Nanobody mutations against an Arcobacteraceae GDP-mannose pyrophosphatase

The surface this nanobody covers lies mostly near the C-terminus of GDP-mannose pyrophosphatase from Arcobacteraceae. It takes in a strand, the short helix and loop that follow it, and parts of neighboring strands. All structures and binding effects described here come from computation and may be mistaken.

The target sequence, possibly a single domain of the enzyme, is: MLKIVYENNWFSVAKEENWHYLIEKNSNNGAVVLILEENKNFILIKNYRKAIDKITIELPRGYGEINENSLEAAIREAYEETGYKINKTNIYKLGSINPNSAILSSTIDIFFAKVSAKDRIKKSDSEVIEIVKIDKNDINQFVINGVIKDSFTLSALYLYNLKYRN

The starting nanobody is: QVQLQESGGGLVQAGGSLRLSCAASGSTSSINSMGWYRQAPGKEREFVATILGELGIVYADSVKGRFTISRDNAKNTVYLQMNSLKPEDTAVYYCAVGVRKYLLSLREQDYWGQGTQVTVSS

This is the structural model for those sequences.
């Protein structure tokens, strides 16, 4: 029997027999987007993550809004967080992940998008989010040295490498 | 508008240690990263180590575990502690800094020092 043991505006904690897991609210059609500008720089963001009390280097991501599929969510989140307007003809699905299947019920779709510098129409909507450009040929060293640790970002880079670097 | 002065190079026996220093002057408030590169005779300049401020430190695979980079922010000085030196570490070592706020690169640095020679004899 499913039992909600805690709830706030963002998630519920469910208990089902001996299992505990989170049910994320409005967690449909999640997307992460790996953006490559001018075939040279990946576009990431600096974000403060309270749970680990650190600034992370990570990809733009989020859940779909009402009546939004994951592709539409990827395009919208990229625009909101980085200011890049992605054309639907230049974005491709790489795959999907379960971010933490032990306690999270969500599936997140991973996209790759090509942009030009002119596609950045505005700054991000958040005053605390800054973009970071990283040369595609340097990105692996940032991963290996632990500068990039975000699981969504690592998963996207892996799927990108499988399709485009081999 | 950033000047870089390396020091601490020299001749050392294999297995030995050296500590390089690089002092930055000028418009130092714009520095986002400070790092070390090296160039051996007849080879292209290669990345060694860099400090990216609060984002962390990056080492080249060939020096991990032997070299340690550190920074004294009050003095705008970066150090490279080089232990367990090998003859293949022989090179001119260059300090470099990046000042472009939104660019993290191991390839494109904005200001370079003139270099200091490190020679490791067998």
């Amino acid at each position: 029997m499913l039992k909600i043991v805690y709830e706030n505006n963002w998630f519920s904690v469910a208990k089902e027999e001996n299992w505990h897991y989170l049910i994320e609210k409005n967690s449909n059609n999640g997307a992460v987007v790996l953006i490559l500008e001018e075939n040279k720089n990946f576009i990431l963001i600096k974000n403060y993550r309270k749970a680990i009390d650190k600034i992370t280097i990570e990809l733009p991501r989020g859940y779909g809004e009402i009546n939004e599929n994951s592709l539409e969510a990827a395009i919208r989140e990229a625009y909101e967080e980085t200011g890049y307007k992605i054309n639907k003809t230049n974005i491709y699905k790489l795959g999907s992940i379960n971010p933490n299947s032990a306690i999270l019920s969500s599936t997140i779709d991973i996209f790759f998008a090509k942009v030009s510098a002119k596609d950045r129409i505005k700054k991000s909507d958040s005053e605390v989010i800054e973009i970071v450009k990283i040369d595609k040929n340097d990105i692996n060293q940032f991963v290996i040295n632990g500068v990039i640790k975000d699981s969504f970002t690592l998963s996207a880079l892996y799927l990108y490498n499988l399709k485009y670097r081999n | 508008q950033v000047q870089l002065q390396e020091s601490g190079g020299g001749l050392v026996q294999a297995g030995g240690s050296l500590r390089l220093s690089c002092a930055a002057s000028g418009s130092t408030s714009s520095i986002n990263s400070m790092g070390w590169y090296r160039q051996a005779p007849g080879k292209e300049r290669e990345f060694v180590a860099t400090i990216l401020g609060e984002l962390g430190i990056v080492y080249a695979d060939s020096v991990k575990g032997r070299f340690t980079i550190s920074r004294d922010n009050a003095k705008n000085t970066v150090y490279l502690q080089m232990n367990s030196l090998k003859p293949e570490d022989t090179a001119v070592y260059y300090c470099a800094v990046g000042v472009r706020k939104y660019l993290l690169s191991l390839r494109e640095q904005d200001y370079w020092g003139q270099g200091t020679q490190v020679t490791v004899s067998s």

Numbering runs sequentially along each chain, with no antibody scheme. At the start, the binder's CDR3 pairs with the target strand at Lys133 and reaches the helix at Asp138, Gln141 and Phe142. CDR2 meets the target's Ile57, Phe142, Asn145 and Val147. Every mutation is in the binder, and each design is built on and compared with the current lead, initially the starting nanobody.

Design 1. Arg107→Pro replaces a CDR3 residue that forms salt bridges with the target's Asp135 and Asp138 and hydrogen-bonds to the backbone of Asn137. The design underperforms badly in silico. No reliable pose emerges, probably because proline removes the charge facing this acidic patch and also constrains the loop.

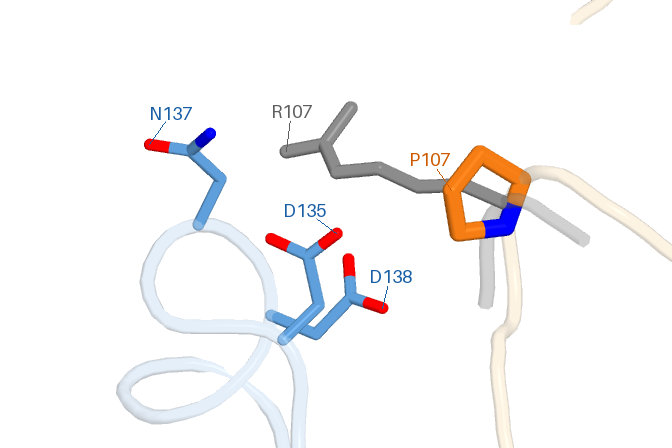
Arg107→Pro is overlaid on the earlier pose near Asp135, Asn137 and Asp138, with the old side chain gray, the new one orange and target residues blue. Dashes in these pictures mark polar contacts in a single prediction; the text counts only contacts that most of the models share.

Design 2. Leu106→Ser alters a CDR3 residue that rests against the target's Asp138, Gln141 and Phe142, with a backbone hydrogen bond to Asp138. The mutation is predicted to impair binding severely. Serine keeps that bond and adds another to Asp138, but the packing disappears and the pose shifts, drawing binder Phe47 onto the helix and Leu52 off the target. An extra polar contact seems a poor substitute for nonpolar bulk here.

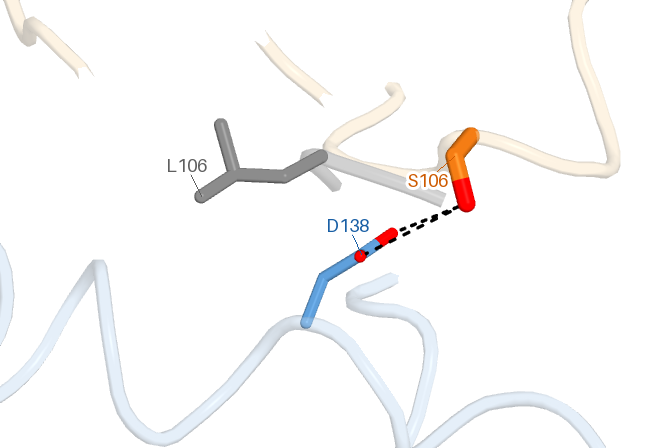
Leu106→Ser is shown beside target Asp138, with the old binder overlaid on the new pose.

Design 3. Tyr59→His changes a CDR2 residue whose backbone hydrogen-bonds to target Asn145. Predicted binding is essentially unchanged, and the lead stays. Histidine makes the same bond, as expected for a contact that does not use the side chain.

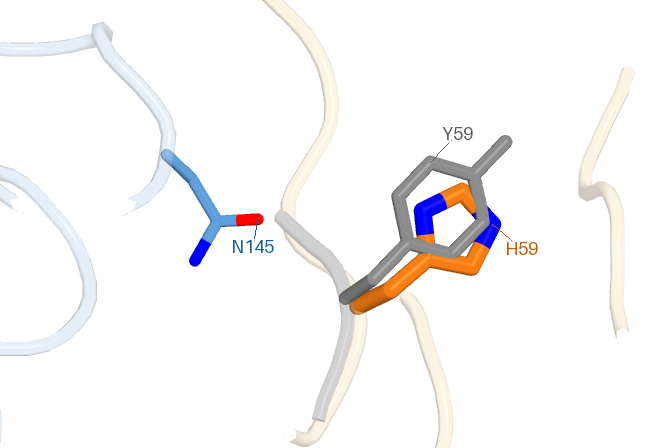
Tyr59→His is shown with target Asn145.

Design 4. Leu55→Arg swaps out a CDR2 leucine that lies against target Ile57. In silico, this design underperforms the lead by a wide margin. Arginine finds no stable contact, and its charge probably fits poorly on a nonpolar patch with target Lys46 close by.

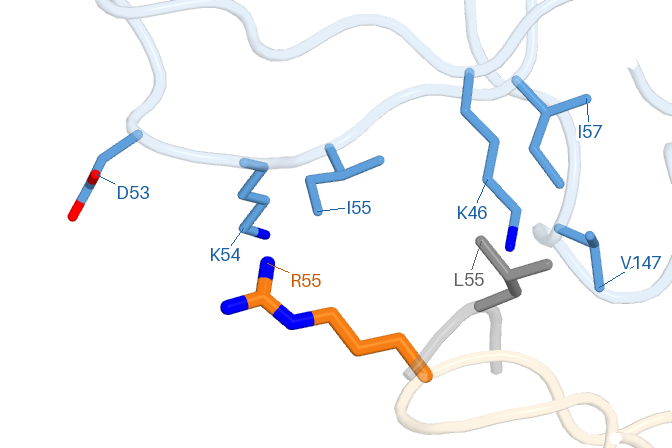
Leu55→Arg is shown among target residues including Lys46, Ile55, Ile57 and Val147.

Design 5. Tyr59→Lys comes with Leu104→Ser. Tyr59 bonds to target Asn145, while CDR3's Leu104 sits against Val132, Ile134 and Phe142 and pairs its backbone with that of Lys133. Together the mutations are predicted to impair binding. The backbone bonds survive at both positions, but Ser104 packs only against Phe142, and a new salt bridge from binder Glu54 to target Lys46 does not rescue the design. Lost nonpolar packing is the likelier cause, though neither mutation is tested alone.

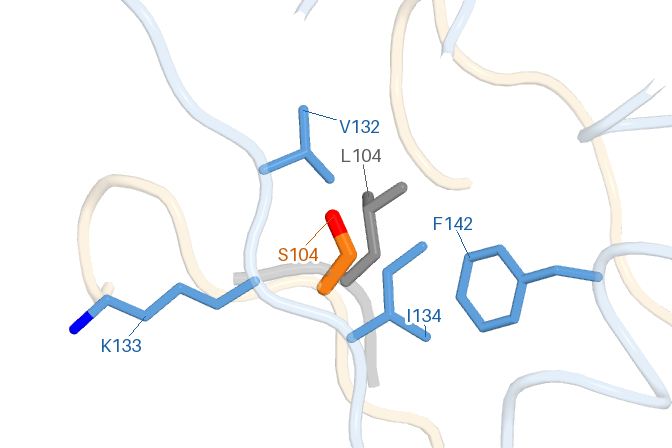
Leu104→Ser is shown with target Val132, Lys133, Ile134 and Phe142.

Design 6. Leu104→Phe acts alone on the same leucine, which touches target Val132, Ile134 and Phe142. The design outperforms the starting nanobody in silico and becomes the current lead. Phenylalanine retains Val132, Phe142 and the backbone pairing, and binder Tyr102 gains contact with target Ile131. However, the Ile134 contact goes, as do those of binder Leu52 with Val147 and Val58 with Phe142. The contacts alone do not explain the gain, though a flat ring may fit better beside Phe142.

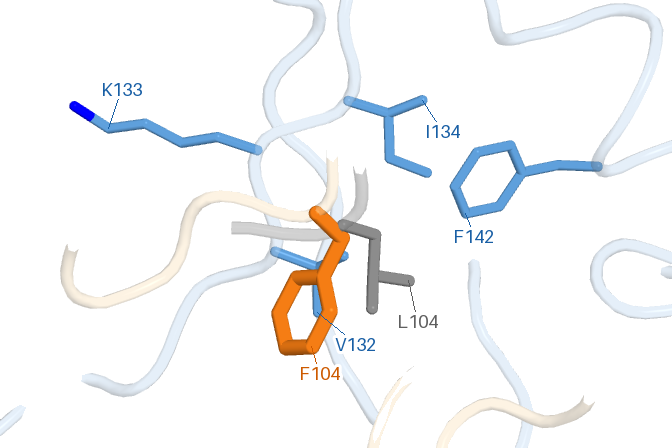
Leu104→Phe is shown with target Val132, Lys133, Ile134 and Phe142.

Design 7. Ile57→Thr concerns the binder's own Ile57, in CDR2, which only grazes target Asn145 and Val147. The design performs on a par with the lead in silico and is not kept. Threonine is just as peripheral, which probably explains why its added polarity matters little.

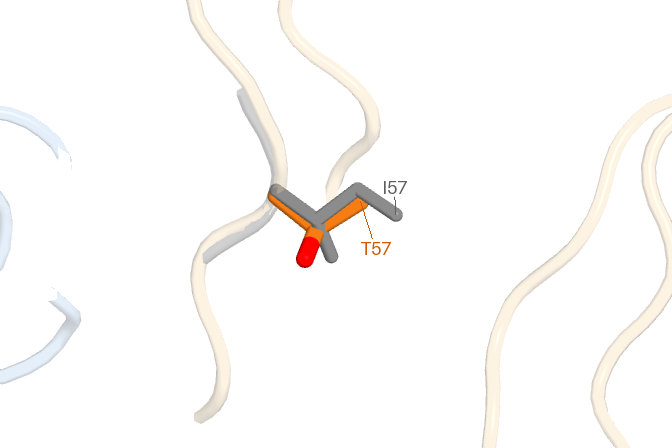
Binder Ile57→Thr is shown, with no target residue near enough to draw.

Design 8. Leu103→Ser and Phe104→Gly change adjacent CDR3 residues. Leu103 lies along target Lys133, and Phe104 contacts Val132 and Phe142 while pairing with the Lys133 backbone. A large loss of binding is predicted. The complex has no dependable pose, plausibly because the pair strips away nonpolar surface and loosens the segment that pairs with the strand. Their separate shares are unknown.

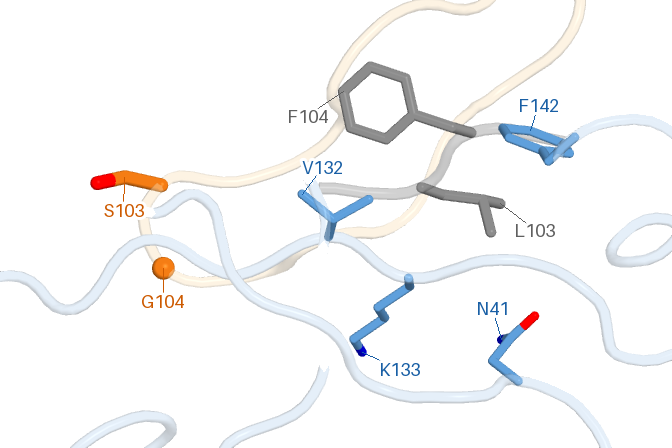
Leu103→Ser and Phe104→Gly are overlaid on the earlier pose near target Asn41, Val132, Lys133 and Phe142.

Design 9. Val58→Asn is combined with Glu108→Tyr. In the lead, CDR2's Val58 touches target Gln141 and Asn145, while CDR3's Glu108 forms a salt bridge with Lys40 and lies near the like-charged Asp135. The combination heavily underperforms in silico. No convincing pose remains to inspect, so the cause could be the lost salt bridge, the polar replacement for valine, or both.

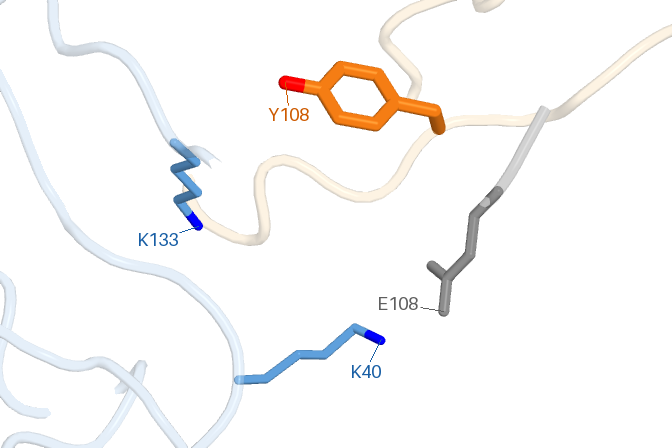
Glu108→Tyr is overlaid on the earlier pose near target Lys40 and Lys133.

Design 10. Ser105→Phe replaces a small CDR3 residue that hydrogen-bonds to target Asp138. This is predicted to impair binding greatly, and no placement of the binder can be trusted. The ring cannot make serine's side-chain bond and may be too large for this polar spot.

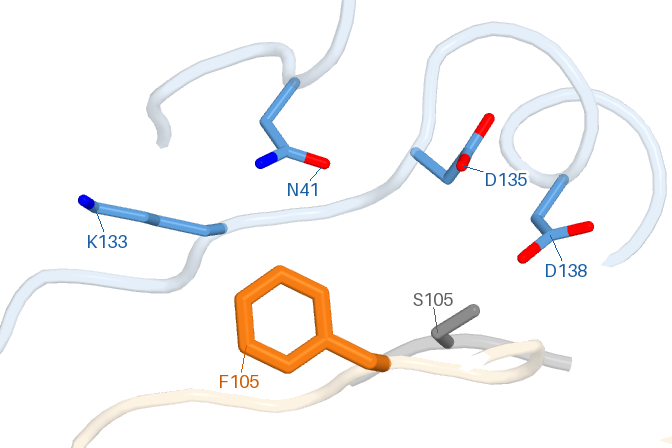
Ser105→Phe is shown with target Asn41, Lys133, Asp135 and Asp138.

Design 11. Leu103→Val shortens the side chain lying along target Lys133. Binding is predicted to stay about level, so leucine remains. Valine still touches Lys133, although binder Leu55 loses contact with target Lys46. A smaller nonpolar group apparently suffices at position 103.

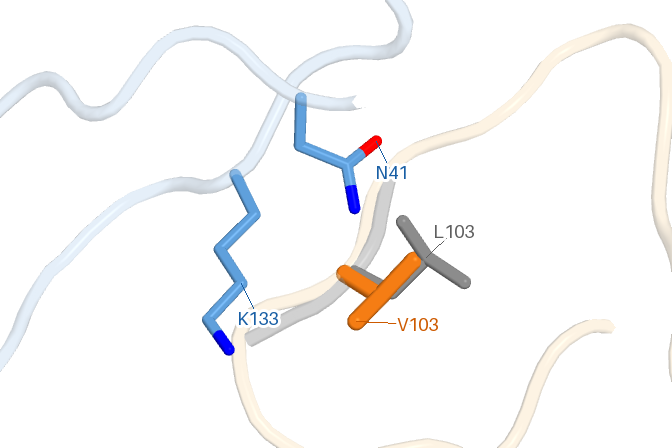
Leu103→Val is shown with target Asn41 and Lys133.

Design 12. Leu55→Met changes a residue that, in the current lead, contacts target Lys46, Ile57 and Val132. The design neither outperforms nor underperforms appreciably in silico, and the lead is retained. Methionine keeps those partners and also reaches Phe142 and Val147. Nonpolar character appears to matter more here than the breadth of contact.

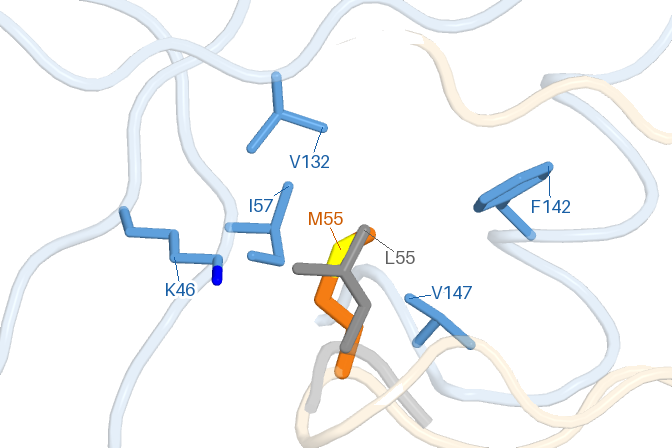
Leu55→Met is shown with target Lys46, Ile57, Val132, Phe142 and Val147.

Design 13. Leu55→Ser accompanies Tyr102→Phe. Leu55 touches target Lys46, Ile57 and Val132, while CDR3's Tyr102 rests on Glu130 and Ile131 and pairs with the Lys133 backbone. The pair is predicted to impair binding sharply, and yields no reliable pose. Losing nonpolar bulk at position 55 would fit the arginine and methionine results, but a role for the tyrosine hydroxyl cannot be excluded.

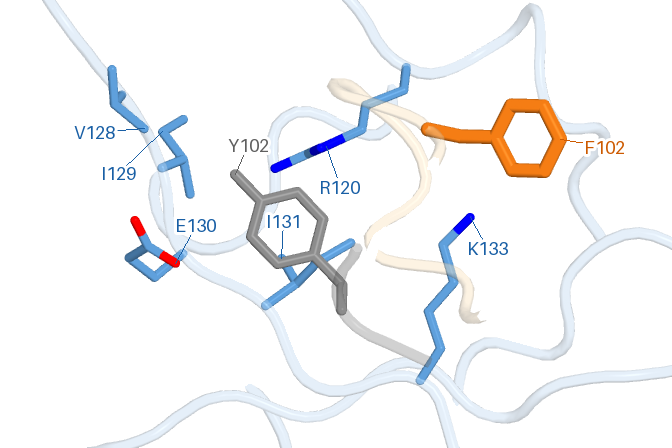
Tyr102→Phe is overlaid on the earlier pose near target Arg120, Glu130, Ile131 and Lys133.

Design 14. Gly56→Phe adds a side chain at a CDR2 position that scarcely reaches target Val147. The mutation is predicted to improve binding and is carried forward in the new lead. The ring settles against target Ile57 and Val147, and binder Val58 regains Phe142. Binder Leu55 gives up Lys46 and Ile57, and Tyr102 gives up Glu130. Phenylalanine probably covers nonpolar surface that glycine leaves open.

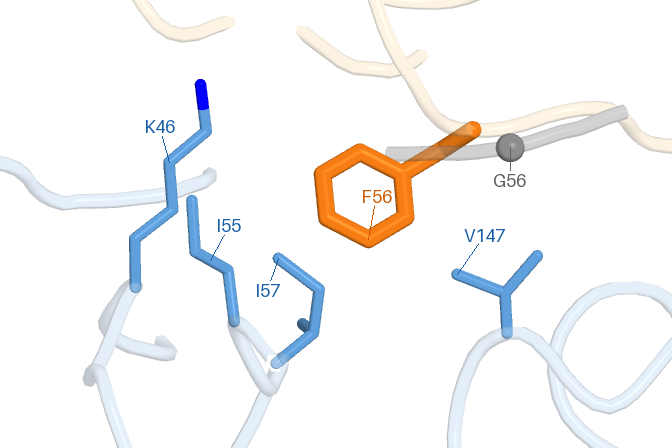
Gly56→Phe is shown with target Lys46, Ile55, Ile57 and Val147.

Design 15. Leu52→Phe is paired with Leu106→Ile. CDR2's Leu52 touches target Phe142, while Leu106 lies against Asp138, Gln141 and Phe142, with a backbone bond to Asp138. This design outperforms the current lead in silico, and both mutations are kept. Each new residue keeps its packing partners, but the backbone bond is lost, along with binder Arg107's contacts to target Asn137. The contacts offer no clear explanation. A closer fit around Phe142 is possible, and neither mutation can be credited alone.

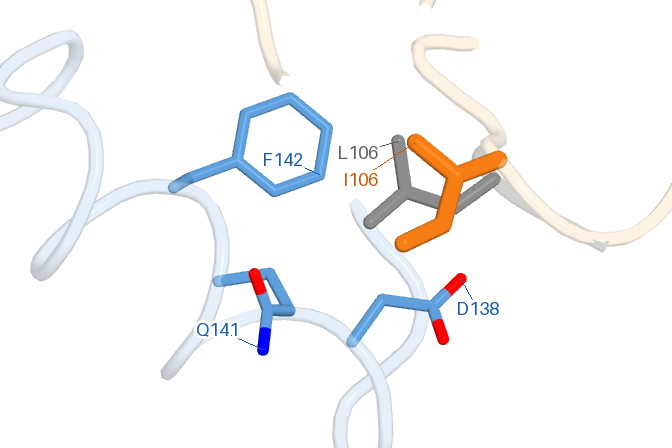
Leu106→Ile is shown with target Asp138, Gln141 and Phe142.

Design 15 is the best overall, carrying Leu52→Phe, Gly56→Phe, Leu104→Phe and Leu106→Ile. It far outperforms the starting nanobody in silico, and its interface is modelled with confidence.

Its sequence is: QVQLQESGGGLVQAGGSLRLSCAASGSTSSINSMGWYRQAPGKEREFVATIFGELFIVYADSVKGRFTISRDNAKNTVYLQMNSLKPEDTAVYYCAVGVRKYLFSIREQDYWGQGTQVTVSS

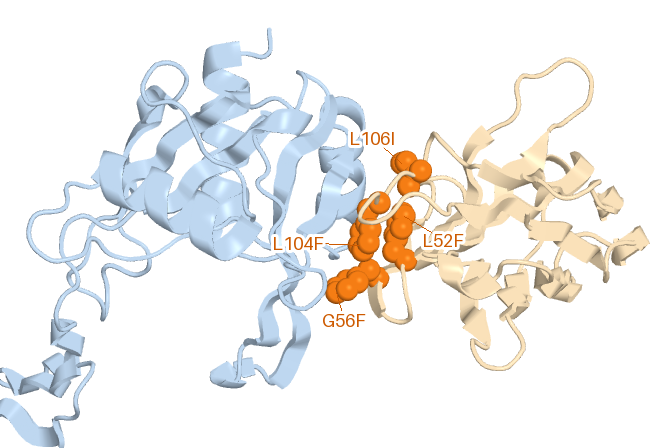
The final complex has the target in pale blue, the binder in pale orange and the side chains that differ from the start as orange spheres.

For this target, the predictions favor nonpolar coverage of Phe142 and its surroundings. Binder positions 52, 104 and 106 meet that residue, with phenylalanine favored at 104, and phenylalanine at 52 and isoleucine at 106 supported only as a pair. Another phenylalanine at 56 covers target Ile57 and Val147. Leucine or methionine serves at 55, and leucine or valine at 103, while binder positions 57 and 59 tolerate threonine and histidine respectively.

The predictions also favor keeping the backbone pairing of binder residues 102 and 104 with target Lys133, along with a small hydrogen-bonding residue at 105 and arginine at 107 facing Asp138. Binder Val58, Tyr102 and Glu108 are prudent to retain, although each is changed only alongside another mutation. They disfavor arginine at 55, serine at 106, a bulky ring at 105, proline at 107 and, less certainly, small or polar residues at 104.